Substitutions in a minibinder against a DUF3299 protein

The target was a DUF3299 domain-containing protein from Rhodobacterales.

Target sequence: MTSSLASPAFTRRRMLTLGSALALAPRVALAQSPRTIAWRDLIPEGVDYPEVVADGEIDVEADTWKPVWDENALQLNTRLEGELIRMPGFIIPLETRAGGITEFILAPFVGACIHVPPPPPNQLVYIKTDKPLQGTGLWTAIWVTGQLEISASSTELAEIGYRMTSPEIEIYEL

Starting binder sequence: MLIKKIIKIKKEFKKLYKRFKELEKKIGDFDESLVEEYFELLKEFEEIEKKYGISYKKLKKLIKILKKLLK

Computed backbone of the complex, before any changes:
Amino acid sequence: MTSSLASPAFTRRRMLTLGSALALAPRVALAQSPRTIAWRDLIPEGVDYPEVVADGEIDVEADTWKPVWDENALQLNTRLEGELIRMPGFIIPLETRAGGITEFILAPFVGACIHVPPPPPNQLVYIKTDKPLQGTGLWTAIWVTGQLEISASSTELAEIGYRMTSPEIEIYEL
Amino acid sequence: MLIKKIIKIKKEFKKLYKRFKELEKKIGDFDESLVEEYFELLKEFEEIEKKYGISYKKLKKLIKILKKLLK
């Protein structure tokens, strides 16, 4: 007495009512997509873009410039910690091996750290990748997709407040 | 007229730096025209550095030293 009529009728009824359930279930899966952010999003809401308050240390022999920033430069957006994000930027190589670039700074603009003072720490991302980048170099525009970490790094060129390890990298097509 | 020359060079770099800061406000737009403007600005920085034989960094260092000597 257990079988036939309940299955077919139940299946047809479920198809008619599944429209609402399907709409809910797929949206949970889509919530895992990378979040596209802008460089401004790395500065917390209500915090102004940092300003240089003094020229700081300029080492002409090492060709480096470490300006003194206001306190806004140390403000990091903790809401982004650990988030899967996607963002664009320019490559500044830090370490190159035979197979290509393995460490670099992602910067918001061309000329950063070289011709003008480096951006503040909350406008730089340190990137280390286990697959060397080929066909790229200084000022190559790219998209990075990966887990954003709040992690202070001190490099020869700049102080950096954010990090990504082994993100997906695509050339920014213009 | 060393001081006059330094003031002129500083003024030229400051004009480029001002344009750079204006472009920086457009970071959220990150598109092909913005990229091209940054590269044109980079070229102008290099041209001024070549013209005067001094980089922006070196000029800022020189000015910092001169300010200390004049105090």

All structures and effects on binding described here are a computer model's estimates rather than measurements.

The binder substitution Lys60Ala was predicted to render it less potent at binding the target. Lys60, in the third helix, had formed a salt bridge with the target's Asp55 and packed against its Trp65. Alanine has neither the charge nor the reach for this, which may explain why the variant could not be placed reliably on the target. The starting design remained the incumbent.

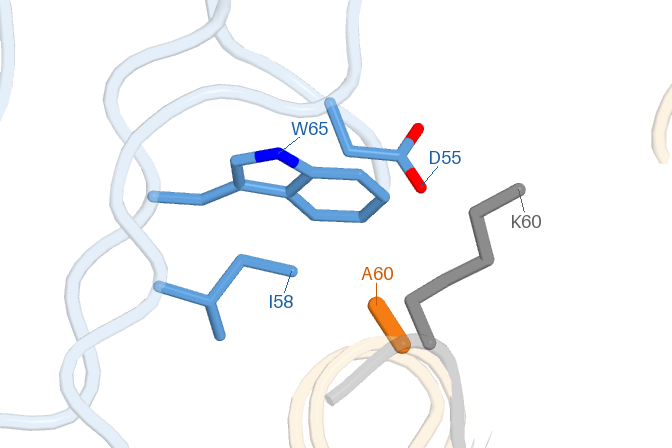
Lys60Ala overlaid on the earlier pose near the target's Asp55, Ile58 and Trp65, with the old side chain gray, the new one orange and target residues blue. Only one of the repeated predictions is pictured each time, with dashes for its possible hydrogen bonds; the text goes by what most predictions agree on, which may be fewer bonds.

Relative to the incumbent, Leu42Met with Lys64Gln strengthened the predicted association. In the second helix, Met42 kept leucine's contacts with the target's Val110 and His115 and added Gly111, perhaps because an unbranched chain fitted this loop more easily. Gln64, in the third helix, preserved lysine's hydrogen bond to the backbone of the target's Gly56. Neither could be credited separately, and both were carried forward.

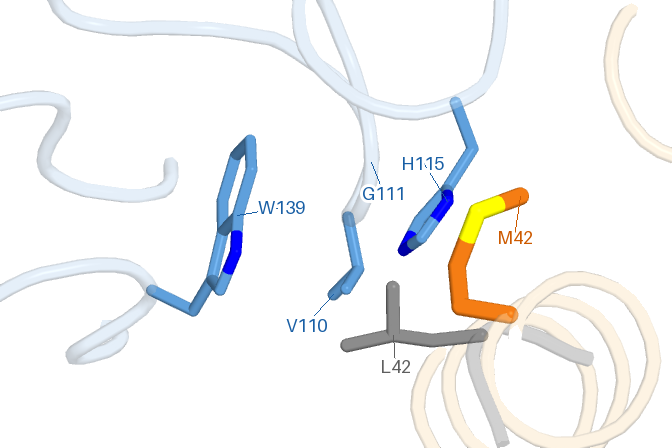
Leu42Met beside the target's Val110, Gly111, His115 and Trp139.

With Val35Ser and Gln64Thr, the modelled grip was looser than before. Val35, in the second helix, had rested on the target's Phe90 and Leu174, which the small, polar serine only grazed. Thr64 lost the hydrogen bond to the target's Gly56. Either loss could have mattered, and the pair was dropped.

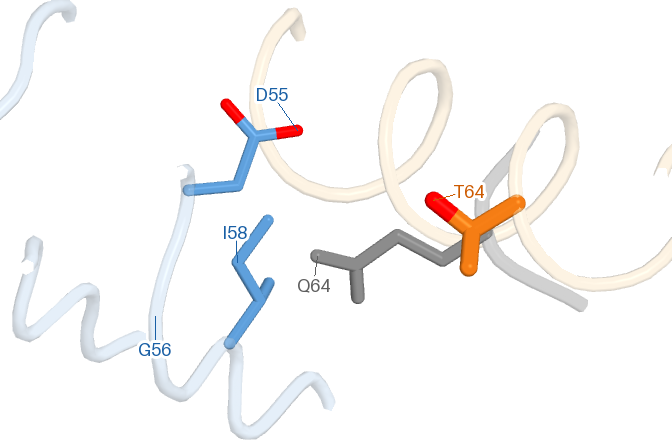
Gln64Thr near the target's Asp55, Gly56 and Ile58.

For the Phe20His design, the computed affinity held about steady. Histidine lay against the target's Phe109 and Val116 as phenylalanine had, suggesting that a more polar ring could serve at this first-helix position. Nearby, the binder's Glu24 lost a hydrogen bond to the target's Tyr49 but gained packing on its Phe109. The incumbent kept Phe20.

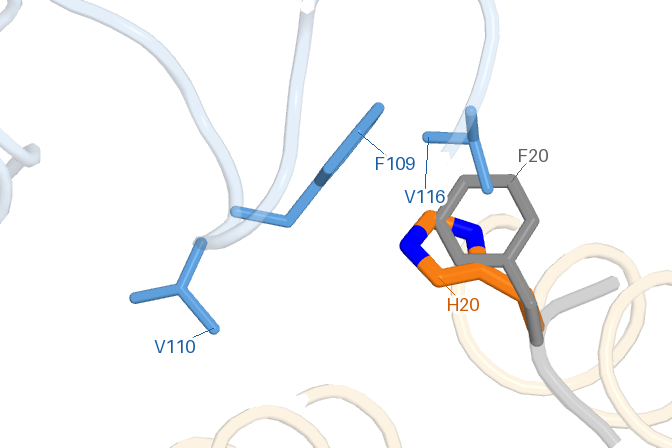
Phe20His beside the target's Phe109, Val110 and Val116.

Glu32Lys left the binder neither more nor less potent in the prediction. Both residues, early in the second helix, packed on the target's Leu174. That contact probably used the hydrocarbon part of the side chain, so the terminal charge mattered little. Glu32 stayed.

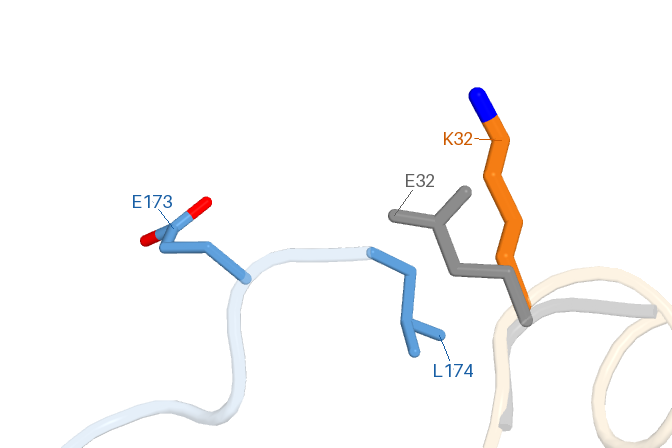
Glu32Lys near the target's Glu173 and Leu174.

Phe30Val with Gln64Phe greatly weakened the modelled association. Phe30, in the loop after the first helix, had packed on the target's Pro88, Gly89, Phe90 and Tyr172, a surface that valine is probably too small to cover. Phenylalanine at 64 also lacks glutamine's hydrogen-bonding amide. No dependable pose emerged to separate these effects, and both were discarded.

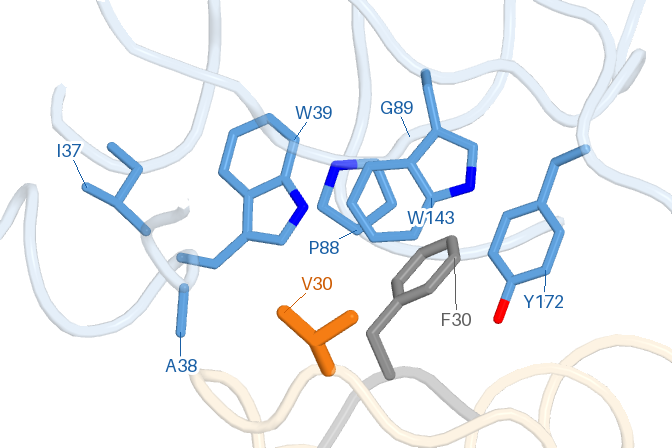
Phe30Val near the target's Trp39, Pro88, Gly89 and Tyr172.

The predicted grip of the Phe30Tyr and Tyr56Arg design was far looser than the incumbent's. Tyrosine added a hydroxyl to a ring in largely nonpolar surroundings, while arginine replaced a loop aromatic that had packed on the target's Trp65. Either might have been disruptive, but the pose was too uncertain to tell. Neither was kept.

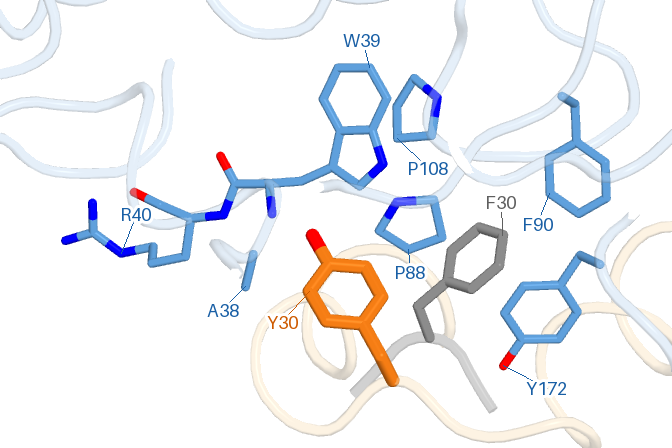
Phe30Tyr overlaid on the earlier pose among the target's Trp39, Pro88, Phe90, Pro108 and Tyr172.

For the Val35Ile design, the predicted affinity improved. The local contacts did not explain this: valine had packed on the target's Phe90 and Leu174, whereas isoleucine only brushed Leu174. Elsewhere, the binder's Lys25 gained a salt bridge with the target's Glu51 and packing on its Tyr49, while the binder's Ile27 lost contacts. The extra carbon may have shifted how the binder sat. This design became the incumbent.

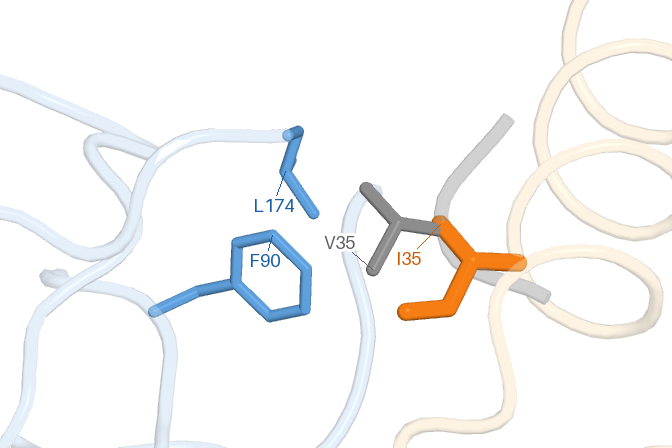
Val35Ile beside the target's Phe90 and Leu174.

Met42Lys made the binder less potent in the model. Methionine had packed on the target's His115, whereas lysine lay against its Val110 and Trp139. A charge beside these nonpolar groups was plausibly costly, and the binder's Lys25 also lost its salt bridge. Met42 was retained.

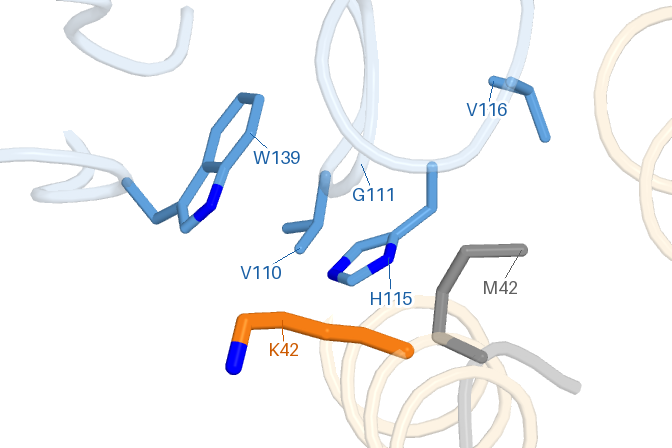
Met42Lys among the target's Val110, His115, Val116 and Trp139.

Relative to the incumbent, Glu46Pro with Gln64Arg sharply weakened the computed association. Glu46 had hardly touched the target's His115, but proline cannot donate a backbone hydrogen bond and may have distorted the second helix. Consistent with this, the binder's Met42 and Phe45 both lost contacts. Arg64 also gave up the bond to the target's Gly56 and merely grazed its Val60, so the cause remained ambiguous. The pair was set aside.

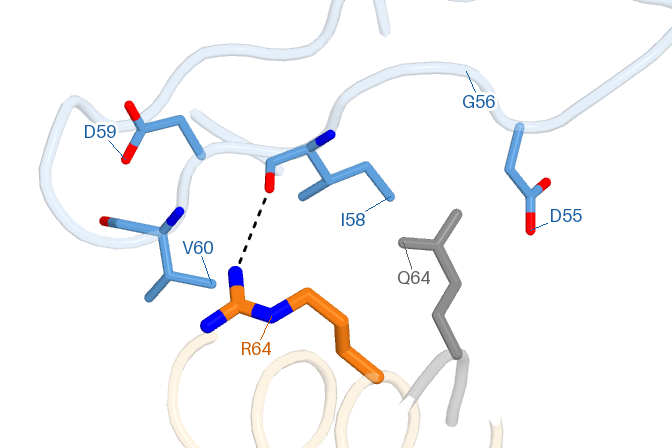
Gln64Arg near the target's Asp55, Gly56 and Val60.

With Ile35Val and Phe45Tyr, the expected grip was looser than before. Val35 regained packing on the target's Phe90 and Leu174, and Tyr45, in the second helix, kept phenylalanine's contacts with the target's His115 and Val116. However, the binder's Lys25 lost its hold on the target's Tyr49 and Glu51. Valine had already fared worse than isoleucine, so this design could not establish tyrosine's effect. The incumbent stood.

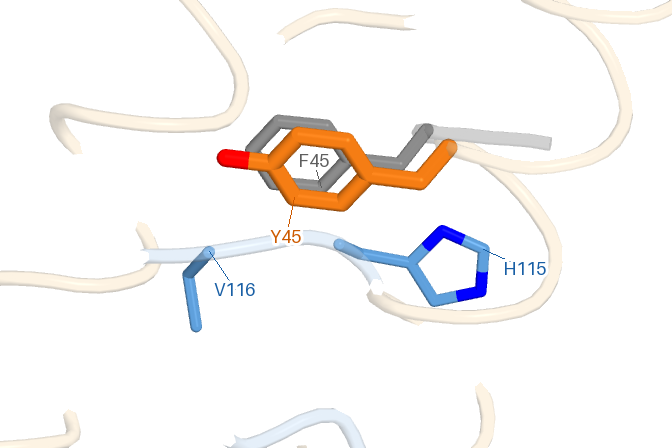
Phe45Tyr beside the target's His115 and Val116.

For the Lys25Phe and Lys57Phe design, the modelled affinity declined. Phe25, in the first helix, lost lysine's contacts with the target's Tyr49 and Glu51. Lys57, at the start of the third helix, had formed a salt bridge with the target's Asp63 and hydrogen bonds to the backbone of its Asp63 and Cys113. Phe57 spread along the target's loop from Cys113 to Pro117, but broader packing apparently did not repay the polar bonds lost at the two positions. Both lysines stayed.

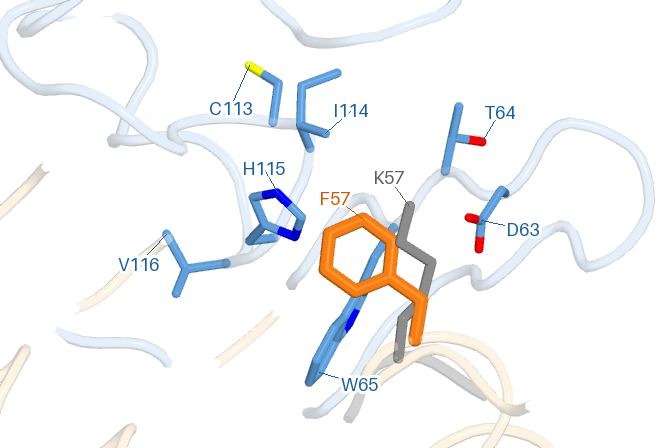
Lys57Phe among the target's Asp63, Trp65, Cys113, Ile114 and His115.

Lys57Val with Lys60Asn rendered the binder less potent by prediction. Val57 made only glancing contacts and none of lysine's polar bonds. Asn60 still packed on the target's Trp65 but lost the salt bridge with its Asp55. As with the earlier changes at these positions, the acidic patch seemed to prefer long, positive side chains. Neither substitution was adopted.

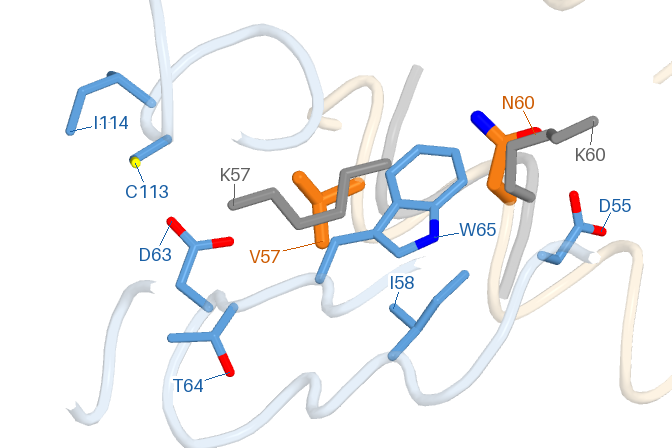
Lys57Val and Lys60Asn near the target's Asp55, Asp63 and Trp65.

Lys25Trp with Phe30Gln greatly weakened the predicted association. Trp25 kept the packing on the target's Tyr49 but could not pair with its Glu51. Gln30 touched only the target's Pro88 and Trp143, abandoning most of the surface that phenylalanine had covered. Every replacement of Phe30 had now accompanied a large decline, which implicated this residue, although each came with another substitution. The incumbent was unchanged.

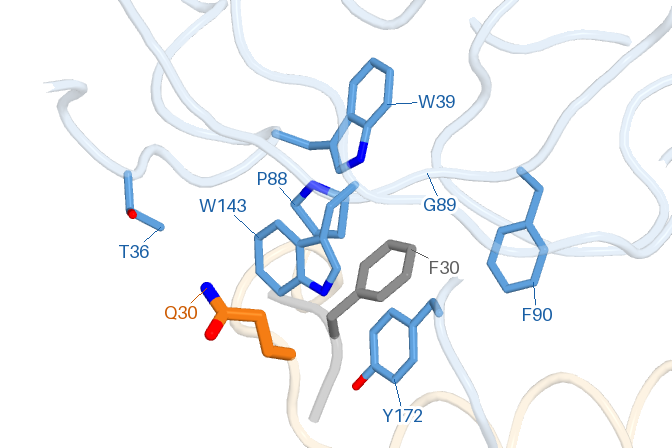
Phe30Gln near the target's Trp39, Pro88, Phe90, Trp143 and Tyr172.

With Phe45Tyr alone, the computed grip was looser than the incumbent's. The ring still packed on the target's His115 and Val116, but the binder's Lys25 again lost its partners, and its Tyr17 left the target's Pro117. The hydroxyl was therefore unfavorable by itself, perhaps because it displaced the binder slightly. Phe45 remained.

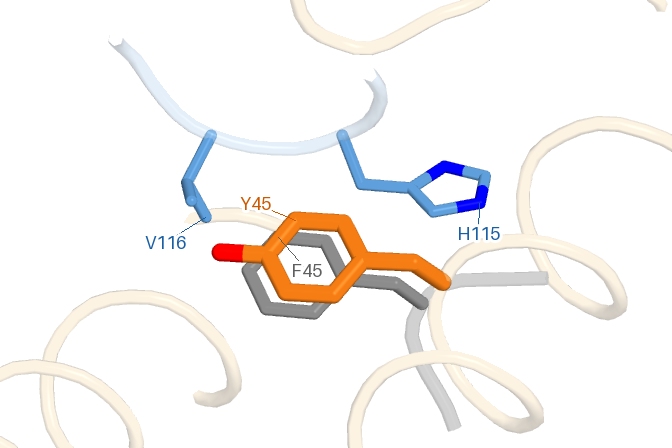
Phe45Tyr next to the target's His115 and Val116.

For the Ile27Leu and Tyr56Phe design, the predicted affinity improved. Leu27, in the first helix, packed on the target's Phe109, and Phe56 on its Trp65, just as their predecessors had, so the contacts offered no explanation. Leucine generally suits helices better than isoleucine, and phenylalanine is easier to bury than tyrosine, but neither effect was isolated. Both entered the incumbent.

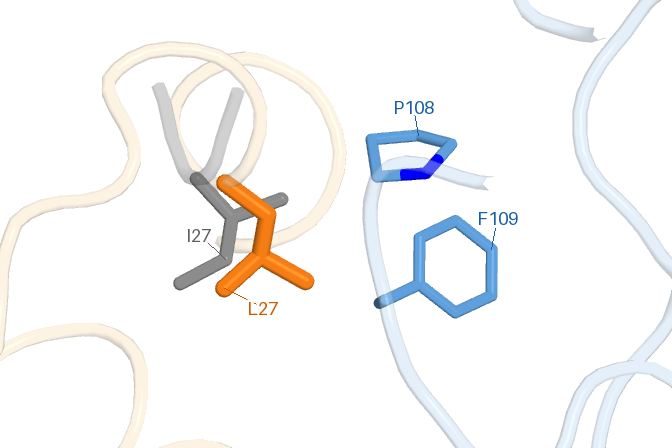
Ile27Leu beside the target's Pro108 and Phe109.

Glu22Lys with Glu32Lys left the binder's modelled potency essentially unchanged. Position 22, in the first helix, made no lasting contact with the target, and either residue at 32 only skimmed the target's Leu174. Charge seemed unimportant at these peripheral sites, and the glutamates stayed.

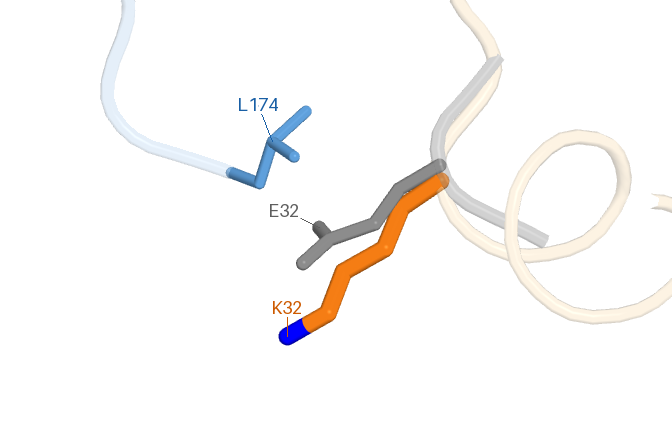
Glu32Lys beside the target's Leu174.

Relative to the incumbent, Ile7Phe with Ser33Glu did not appreciably alter the computed association. These positions, in the first and second helices, had no stable contact with the target before or after, which probably explained the indifference. Neither substitution was carried forward.

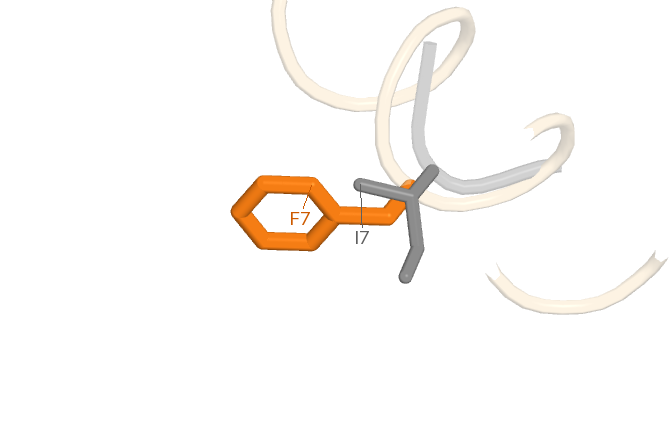
Ile7Phe, with no target residue close enough to be drawn.

The best design overall carried Ile27Leu, Val35Ile, Leu42Met, Tyr56Phe and Lys64Gln. Its interface was modelled with confidence, and it was predicted to bind far better than the starting design.

Final binder sequence: MLIKKIIKIKKEFKKLYKRFKELEKKLGDFDESLIEEYFELMKEFEEIEKKYGISFKKLKKLIQILKKLLK

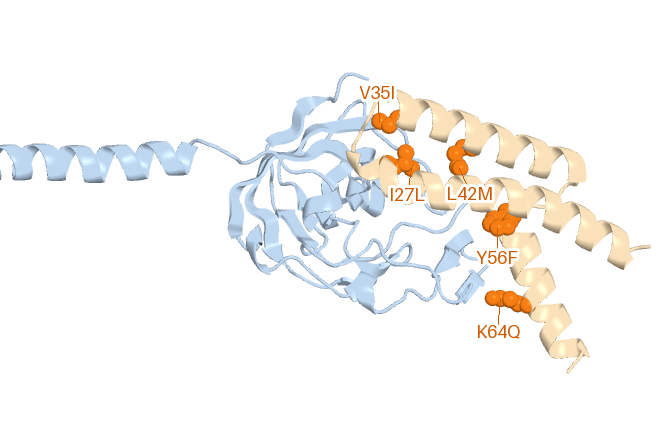
The whole final complex, with the target pale blue, the binder pale orange and side chains that differ from the start as orange spheres.

The predictions favored a binder that met the target's nonpolar surfaces with hydrophobic side chains. The binder's Phe30 covered the target's surface around Pro88, Phe90 and Tyr172, with Ile35 alongside. Binder positions 20, 27, 42 and 45 lined the target's loop from Phe109 to Val116. Phenylalanine or histidine served at 20, methionine was preferred to lysine at 42, and phenylalanine to tyrosine at 45. Leu27 and Phe56, the latter against the target's Trp65, were favored as a pair.

On the polar side, the predictions favored binder lysines at 25, 57 and 60, facing the target's Glu51, Asp63 and Asp55, and a residue such as glutamine at 64 to reach the backbone of its Gly56. Binder positions 7, 22, 32 and 33 tolerated the changes tried. The predictions argued against removing those lysines or putting a charge at 42 or a hydroxyl at 45. On the evidence of paired substitutions, they also disfavored replacing Phe30, placing serine at 35 or introducing proline into the second helix.